Designing a minibinder for a bacterial 4Fe-4S dicluster protein

The target is a bacterial protein with a 4Fe-4S dicluster domain, a fold that holds iron-sulfur clusters. The binding site spans helices, loops and strands, mixing hydrophobic patches with many positively charged side chains.

Target sequence: MRKVLIAKYMSRCMGCMSCMFACARRVRKSLSVAKSAIRIKTKGGYSSGNMVADHCLGCEEPPCIPFCPEGALVKRKNGGIILKPDLCNGCKKCIEGCPVRAIFWDEEKKLPIFCIHCGNCVEFCPHKCLEIGEI

Starting binder, 72 residues: PATQKDIIFYMLLNLQGKPPENDPYYDKLSTKMLKRLLRYAKEDIEEGLDYYYDGYDEKEIEVVEKVLKERA

The two are predicted to dock like this:
Amino acid sequence: MRKVLIAKYMSRCMGCMSCMFACARRVRKSLSVAKSAIRIKTKGGYSSGNMVADHCLGCEEPPCIPFCPEGALVKRKNGGIILKPDLCNGCKKCIEGCPVRAIFWDEEKKLPIFCIHCGNCVEFCPHKCLEIGEI
Amino acid sequence: PATQKDIIFYMLLNLQGKPPENDPYYDKLSTKMLKRLLRYAKEDIEEGLDYYYDGYDEKEIEVVEKVLKERA
């Protein structure tokens, strides 16, 4: 089945940002969190202690795909989506196609950023907040 | 989970814009971490994701394979 990133234990998260740095390095060879496909944020403001992770869910029928007019997004065989960058025209319409707002934008390359379910962030979380699971 | 040493040196890779053959930190990574880098680079090439850095993943494979062979 599909192997996808699952943010199962976010109550353990302390906000260290290591997952975001590891992700940016993995997917864009960058230390900028603006290049990360996983974004950690608080829900409910300061001191709430409610940490959430925004990342592609690896949808079985990805609603973002039909939003791309150039056919640049395709379903990845083992979960999630993959971009054909030579077909991307930079229109950002795929961002509107994600119901959980988990497609981000690379302003330098003019390409979308989204989780590819590689599991690199799992290895870099010291509190084991994240896992790769089958769905 | 990654060791603290792996975390530090993984984050230093490409920090100064150096190509893999000139990066001094691959030799500092654990064998486990090197094998993971190798798998990712090969998967990226297979799926056509190497478009970000022309030839980067191929050079990374060469460097990582050299380090792994020297450890064997």

The binder's first two helices meet the target around Phe124, Arg25 and Arg26. The following loop reaches the target's Ile82 and Leu111, and the third helix faces its Arg25 and Lys29. Every structure and binding outcome here is computed, and none has been measured. Each variant mutates the parent, the best binder so far, and is compared with it.

1. Leucine in place of Ala2, aspartate in place of Arg36 and phenylalanine in place of Leu49 give a large predicted loss, with no reliable pose. In the parent, Ala2 and Arg36 hold the target's Glu123 through a backbone hydrogen bond and a salt bridge, while Leu49 rests on its Ile82. Aspartate may repel that glutamate, though either bulkier side chain could also interfere.

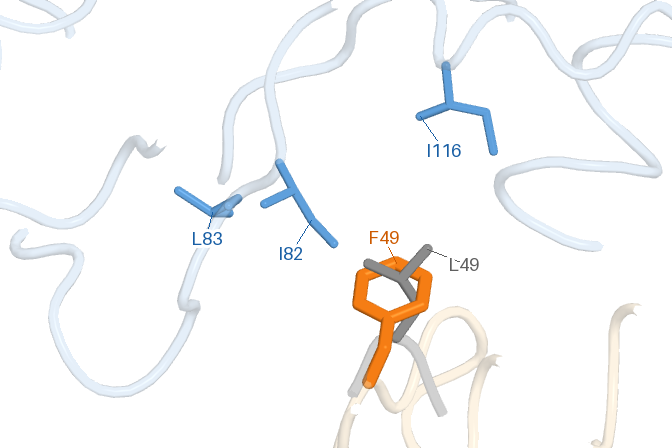
Phenylalanine in place of Leu49, overlaid on the parent's pose near target Ile82, Leu83 and Ile116, with the old side chain gray, the new orange and target residues blue. In every panel, a dashed line is a polar contact in that particular model; the text goes by what most predictions agree on, which may be fewer bonds.

2. With glutamate in place of Tyr26, tyrosine in place of Met33 and glutamine in place of Tyr40, predicted affinity falls sharply and the placement becomes uncertain. The parent's Tyr26 only grazes the target, but Met33 covers target Phe124, and Tyr40 lies against target Arg26, Cys118 and Asn120. Losing that broad ring is one plausible cause.

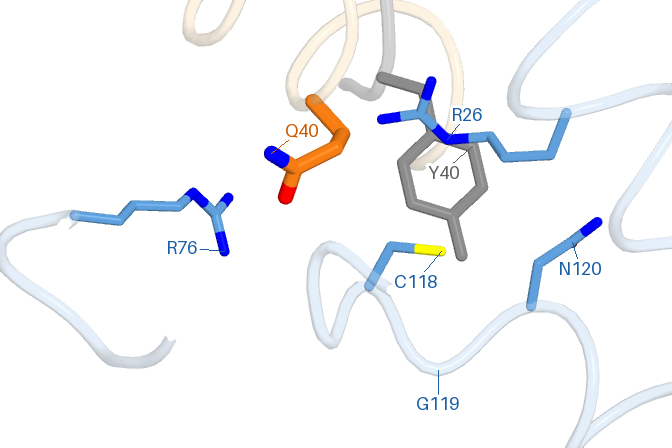
Glutamine in place of Tyr40, overlaid on the parent's pose near target Arg26, Cys118 and Asn120.

3. Valine in place of Leu13 and glutamate in place of Asp44 bring a steep predicted loss and no dependable pose. Leu13 leans on the target's Arg25, and Asp44 pairs with its Arg26. Both mutations look conservative, but valine is less suited to a helix and glutamate reaches farther, so geometry may be the problem.

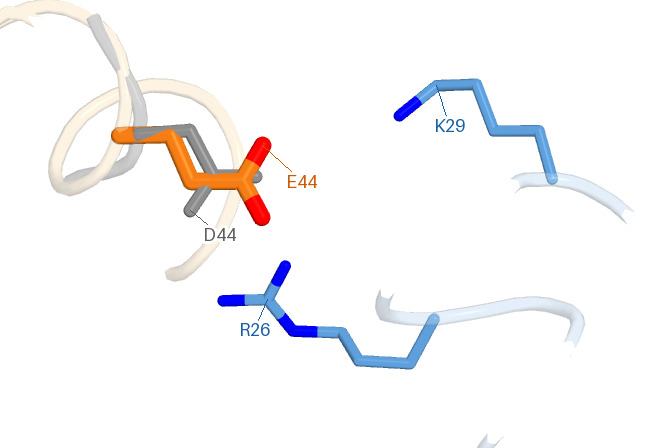
Glutamate in place of Asp44, overlaid on the parent's pose near target Arg26 and Lys29.

4. Next come isoleucine in place of Tyr10, serine in place of Gln16 and glutamate in place of Tyr40. Predicted affinity plunges, leaving no credible pose. Gln16 has no lasting contact, whereas Tyr10, in the first helix, covers target Ala22, Arg25 and Phe124. Both tyrosines hydrogen-bond to target Asn120, so their joint removal probably hollows out the interface.

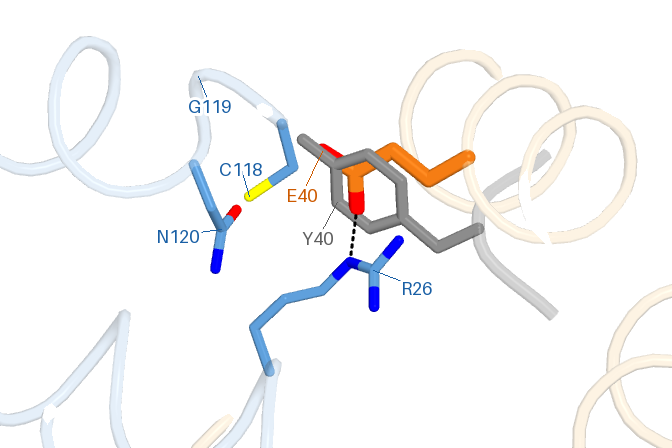
Glutamate in place of Tyr40, near target Arg26, Cys118 and Asn120.

5. Serine in place of Leu49 and alanine in place of Asp57 produce a predicted loss. Serine trades packing on target Ile82 for a hydrogen bond to the backbone of target Leu83, and alanine gives up the salt bridge to target Lys29. The binder shifts, losing the hydrogen bonds from Ala2 and Tyr10. New contacts elsewhere apparently fail to compensate.

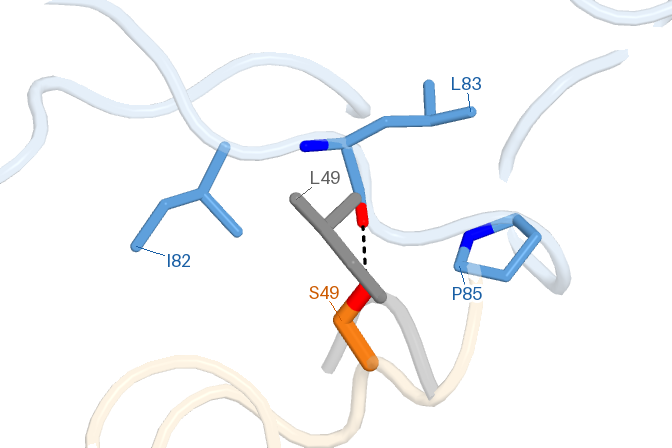
Serine in place of Leu49 near target Ile82, Leu83 and Pro85, with the parent overlaid on the new pose.

6. With alanine in place of Asn14 and phenylalanine in place of Tyr40, predicted affinity rises. Alanine exchanges a hydrogen bond to the backbone of target Lys29 for packing on target Leu31. Phenylalanine keeps the ring's packing without the hydroxyl's bonds, and the binder's Arg36 now bonds to target Asn120. Nonpolar contact may suit either spot better. This variant becomes the parent.

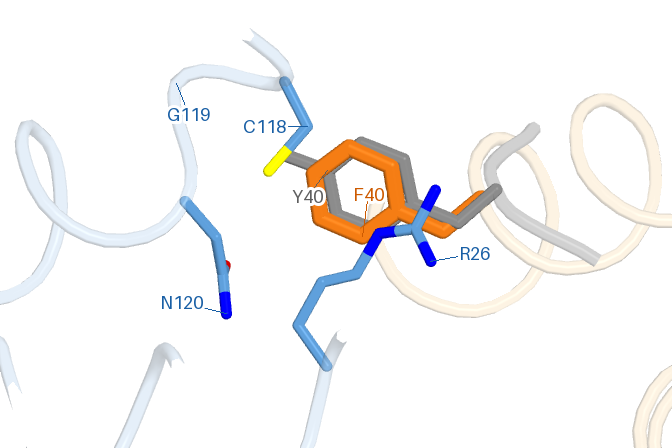
Phenylalanine in place of Tyr40, near target Arg26, Cys118 and Asn120.

7. Glutamine in place of Glu21, glutamate in place of Phe40 and isoleucine in place of Tyr52 lead to a predicted loss. Binder position 21 stays out of steady contact. Glu40 forms a salt bridge with target Arg26 but abandons target Cys118 and Asn120, while Ile52 touches target Arg28 and Lys109 instead of Leu111. A new charge pair seems not to repay the missing rings.

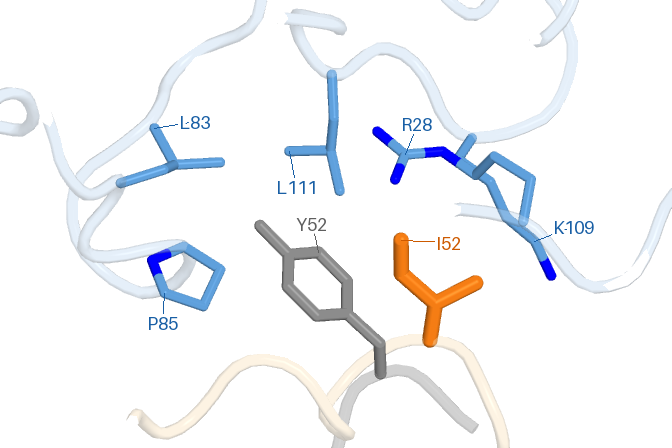
Isoleucine in place of Tyr52, near target Arg28, Lys109 and Leu111.

8. The third helix receives glutamate in place of Tyr56 and asparagine in place of Glu60. The predicted loss is large, and no pose is convincing. In the parent, both residues bond to the target's Arg25, and Tyr56 also lies along its Lys29. The shorter replacements may be unable to reach the arginine.

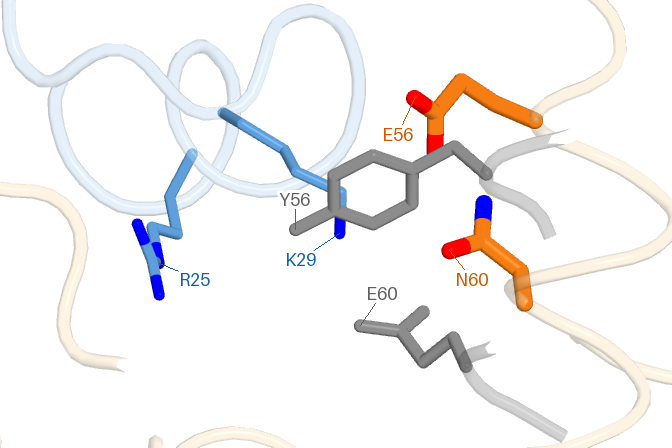
Glutamate in place of Tyr56 and asparagine in place of Glu60, near target Arg25 and Lys29.

9. Given phenylalanine in place of Tyr53, histidine in place of Tyr56 and glutamine in place of Glu60, predicted affinity falls heavily and the pose is unresolved. Phenylalanine cannot make Tyr53's hydrogen bond to the backbone of target Val27, histidine is shorter than tyrosine, and glutamine cannot form a salt bridge. Again, a weakened hold on target Arg25 is a likely contributor.

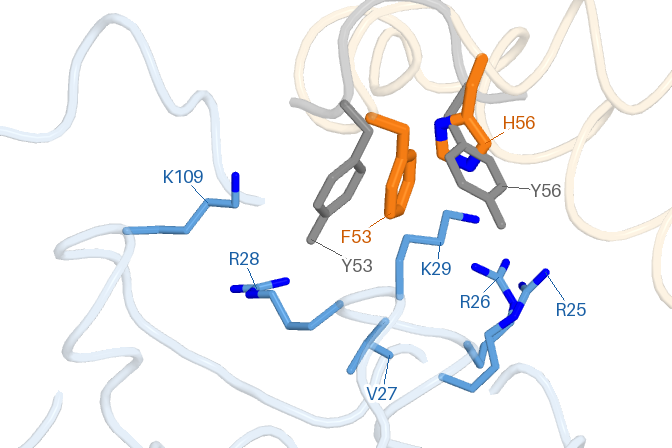
Phenylalanine in place of Tyr53 and histidine in place of Tyr56, overlaid on the parent's pose near target Arg25, Val27 and Lys29.

10. Leucine in place of Tyr10 and tyrosine in place of Phe40 cause a large predicted loss. Leucine still touches target Arg25 and Phe124 but loses the hydrogen bonds to target Ala22 and Asn120. Tyr40 bonds to the backbone of target Cys118, while the binder's Arg36 releases Asn120. Together with variant 4, this suggests that position 10 needs tyrosine's ring and hydroxyl.

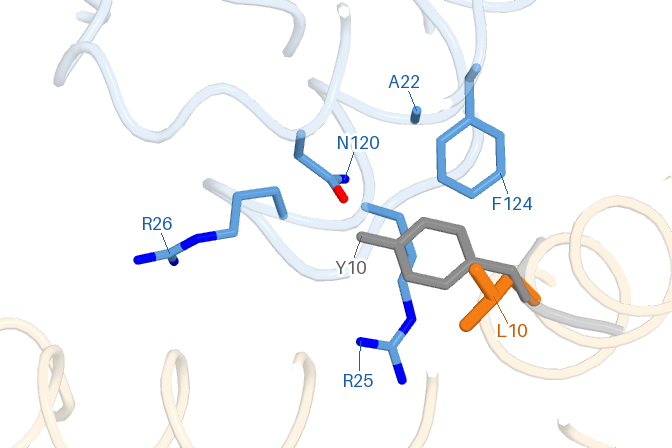
Leucine in place of Tyr10, near target Ala22, Arg25, Asn120 and Phe124.

11. With methionine in place of Ala14 and phenylalanine in place of Leu15, predicted affinity falls. Met14 extends beyond target Leu31 to Arg25 and Ser30, and Phe15 reaches Leu31, which the parent's Leu15 does not steadily touch. The added contacts do not explain the loss, though crowding is possible.

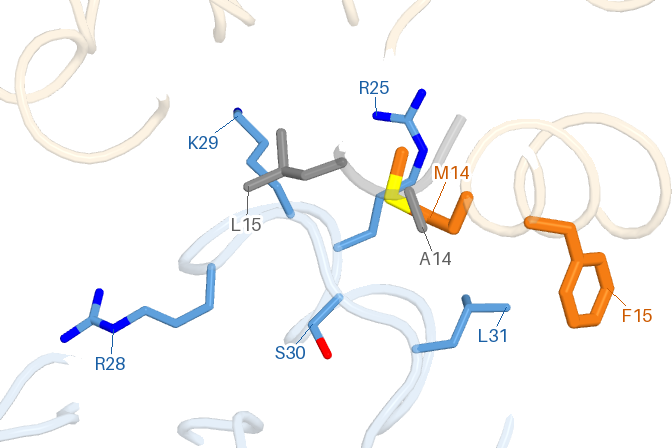
Methionine in place of Ala14 and phenylalanine in place of Leu15, near target Arg25, Ser30 and Leu31.

12. Methionine in place of Ile7 and asparagine in place of Gln16, both in the first helix, yield a predicted gain. Met7 meets target Phe124 as isoleucine did, position 16 still has no regular partner, and the binder's Tyr10 loses its bond to target Ala22. The contacts offer no clear reason, although flexible methionine may fit the ring better. Both mutations pass into the new parent.

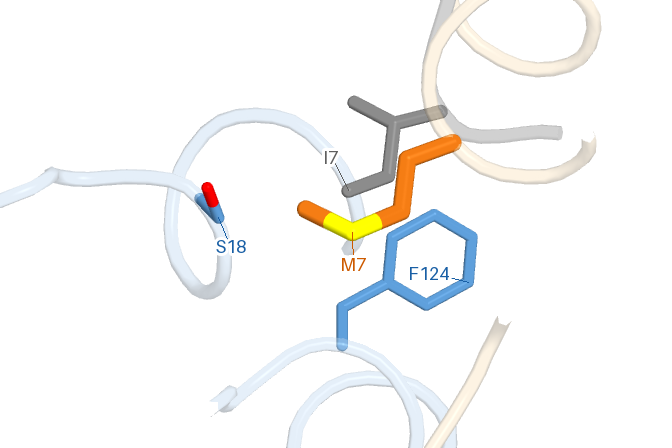
Methionine in place of Ile7, near target Ser18 and Phe124.

13. Leucine in place of Lys18, methionine in place of Leu49 and alanine in place of Ile61 make predicted affinity rise. Met49 settles against target Ile82, which the parent's leucine only brushes, and the binder's Tyr10 gains a bond to the backbone of target Arg26. Positions 18 and 61 have no steady target contact. Methionine's reach may help, but its effect is not isolated. All three are carried forward.

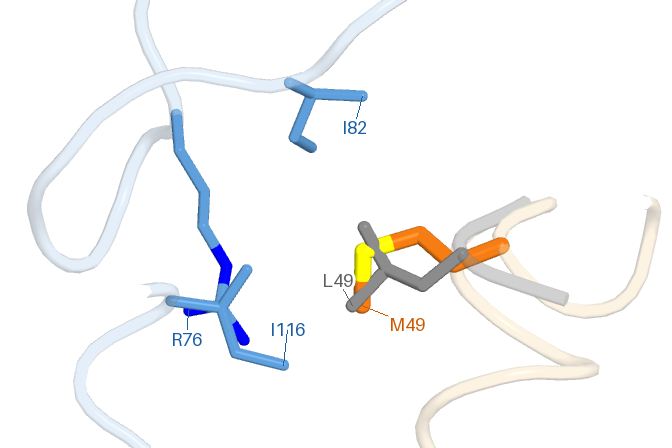
Methionine in place of Leu49, near target Arg76, Ile82 and Ile116.

14. Threonine in place of Leu18 and tyrosine in place of Phe40 result in a predicted loss. Position 18 remains without a partner, while Tyr40 restores hydrogen bonds to the backbone of target Cys118 and Asn120. Those bonds may not repay the cost of taking a hydroxyl out of water. That fits variants 6 and 10, although position 40 never changes alone.

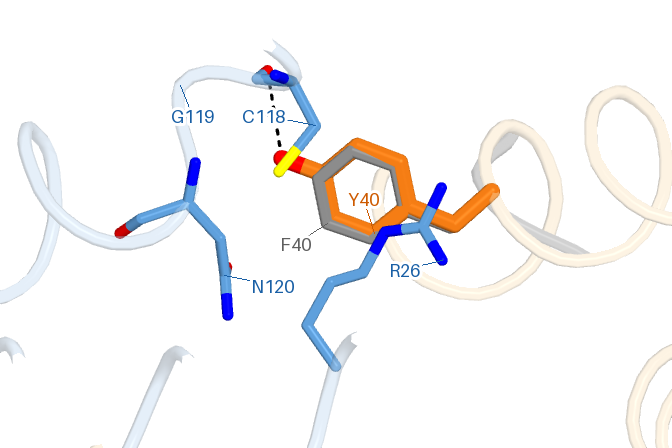
Tyrosine in place of Phe40, near target Arg26, Cys118 and Asn120.

15. With leucine in place of Ala2, alanine in place of Leu13 and proline in place of Glu47, predicted affinity falls a long way and no trustworthy pose emerges. Leucine could crowd target Glu123 and Phe124, and alanine offers target Arg25 less surface. Proline removes the salt bridge to target Arg76 and may distort the second helix.

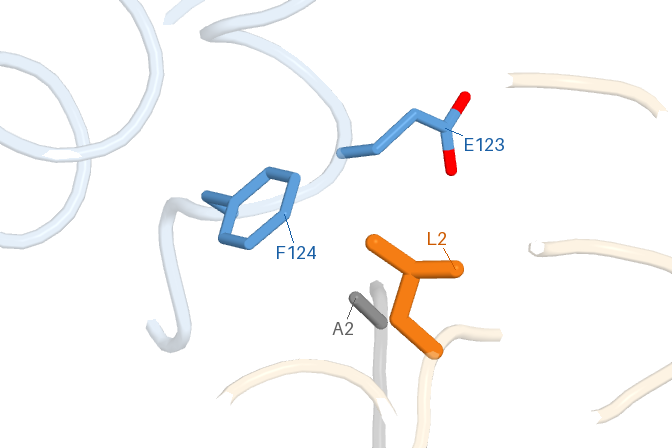
Leucine in place of Ala2, near target Glu123 and Phe124.

16. Isoleucine in place of Met11 and tyrosine in place of Lys32 give a predicted loss. Ile11 keeps methionine's partners, target Phe21 and Leu31. Tyr32 replaces a salt bridge to target Glu123 with a hydrogen bond and packing, and the binder's Ala2 loses its bond to that residue's backbone. The glutamate may prefer a positive neighbor.

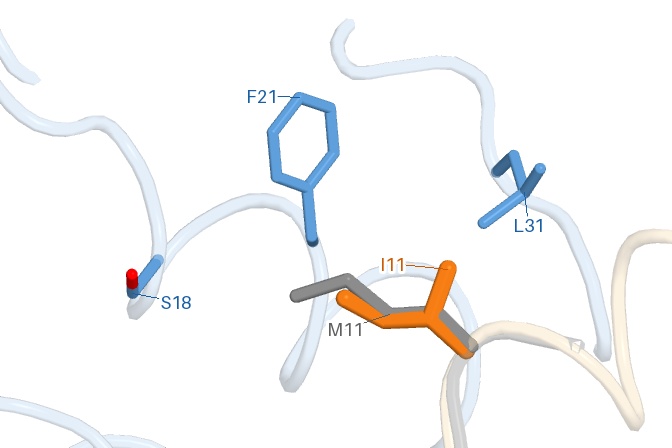
Isoleucine in place of Met11, near target Ser18, Phe21 and Leu31.

Variant 13 is the best overall, with a confidently modelled interface and a large predicted gain over the start. It carries Met7, Ala14, Asn16, Leu18, Phe40, Met49 and Ala61.

Final sequence: PATQKDMIFYMLLALNGLPPENDPYYDKLSTKMLKRLLRFAKEDIEEGMDYYYDGYDEKEAEVVEKVLKERA

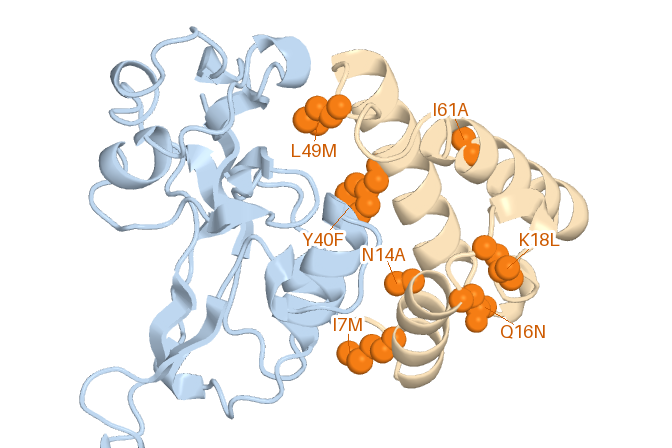
The final complex, with the target pale blue, the binder pale orange and side chains that differ from the start as orange spheres.

Because the mutations come in groups, the lessons for individual positions remain inferences. The predictions favor an aromatic center, with binder Tyr10 between target Ala22, Arg25 and Phe124, and binder Phe40 against target Arg26, Cys118 and Asn120. Around it, they favor methionines at binder positions 7, 11, 33 and 49 for the hydrophobic patches, leucine at 13, and small alanines at 2 and 14.

They also favor complementary charges. The binder's Asp44, Glu47, Asp57 and Glu60 meet the target's Arg26, Arg76, Lys29 and Arg25 respectively, while its Lys32 and Arg36 meet target Glu123. Binder tyrosines 52, 53 and 56 add packing and hydrogen bonds around target Arg25, Arg28 and Lys29. The predictions argue against removing these rings or charge pairs, putting polar groups at position 40, or adding bulk near target Leu31 simply to make more contact.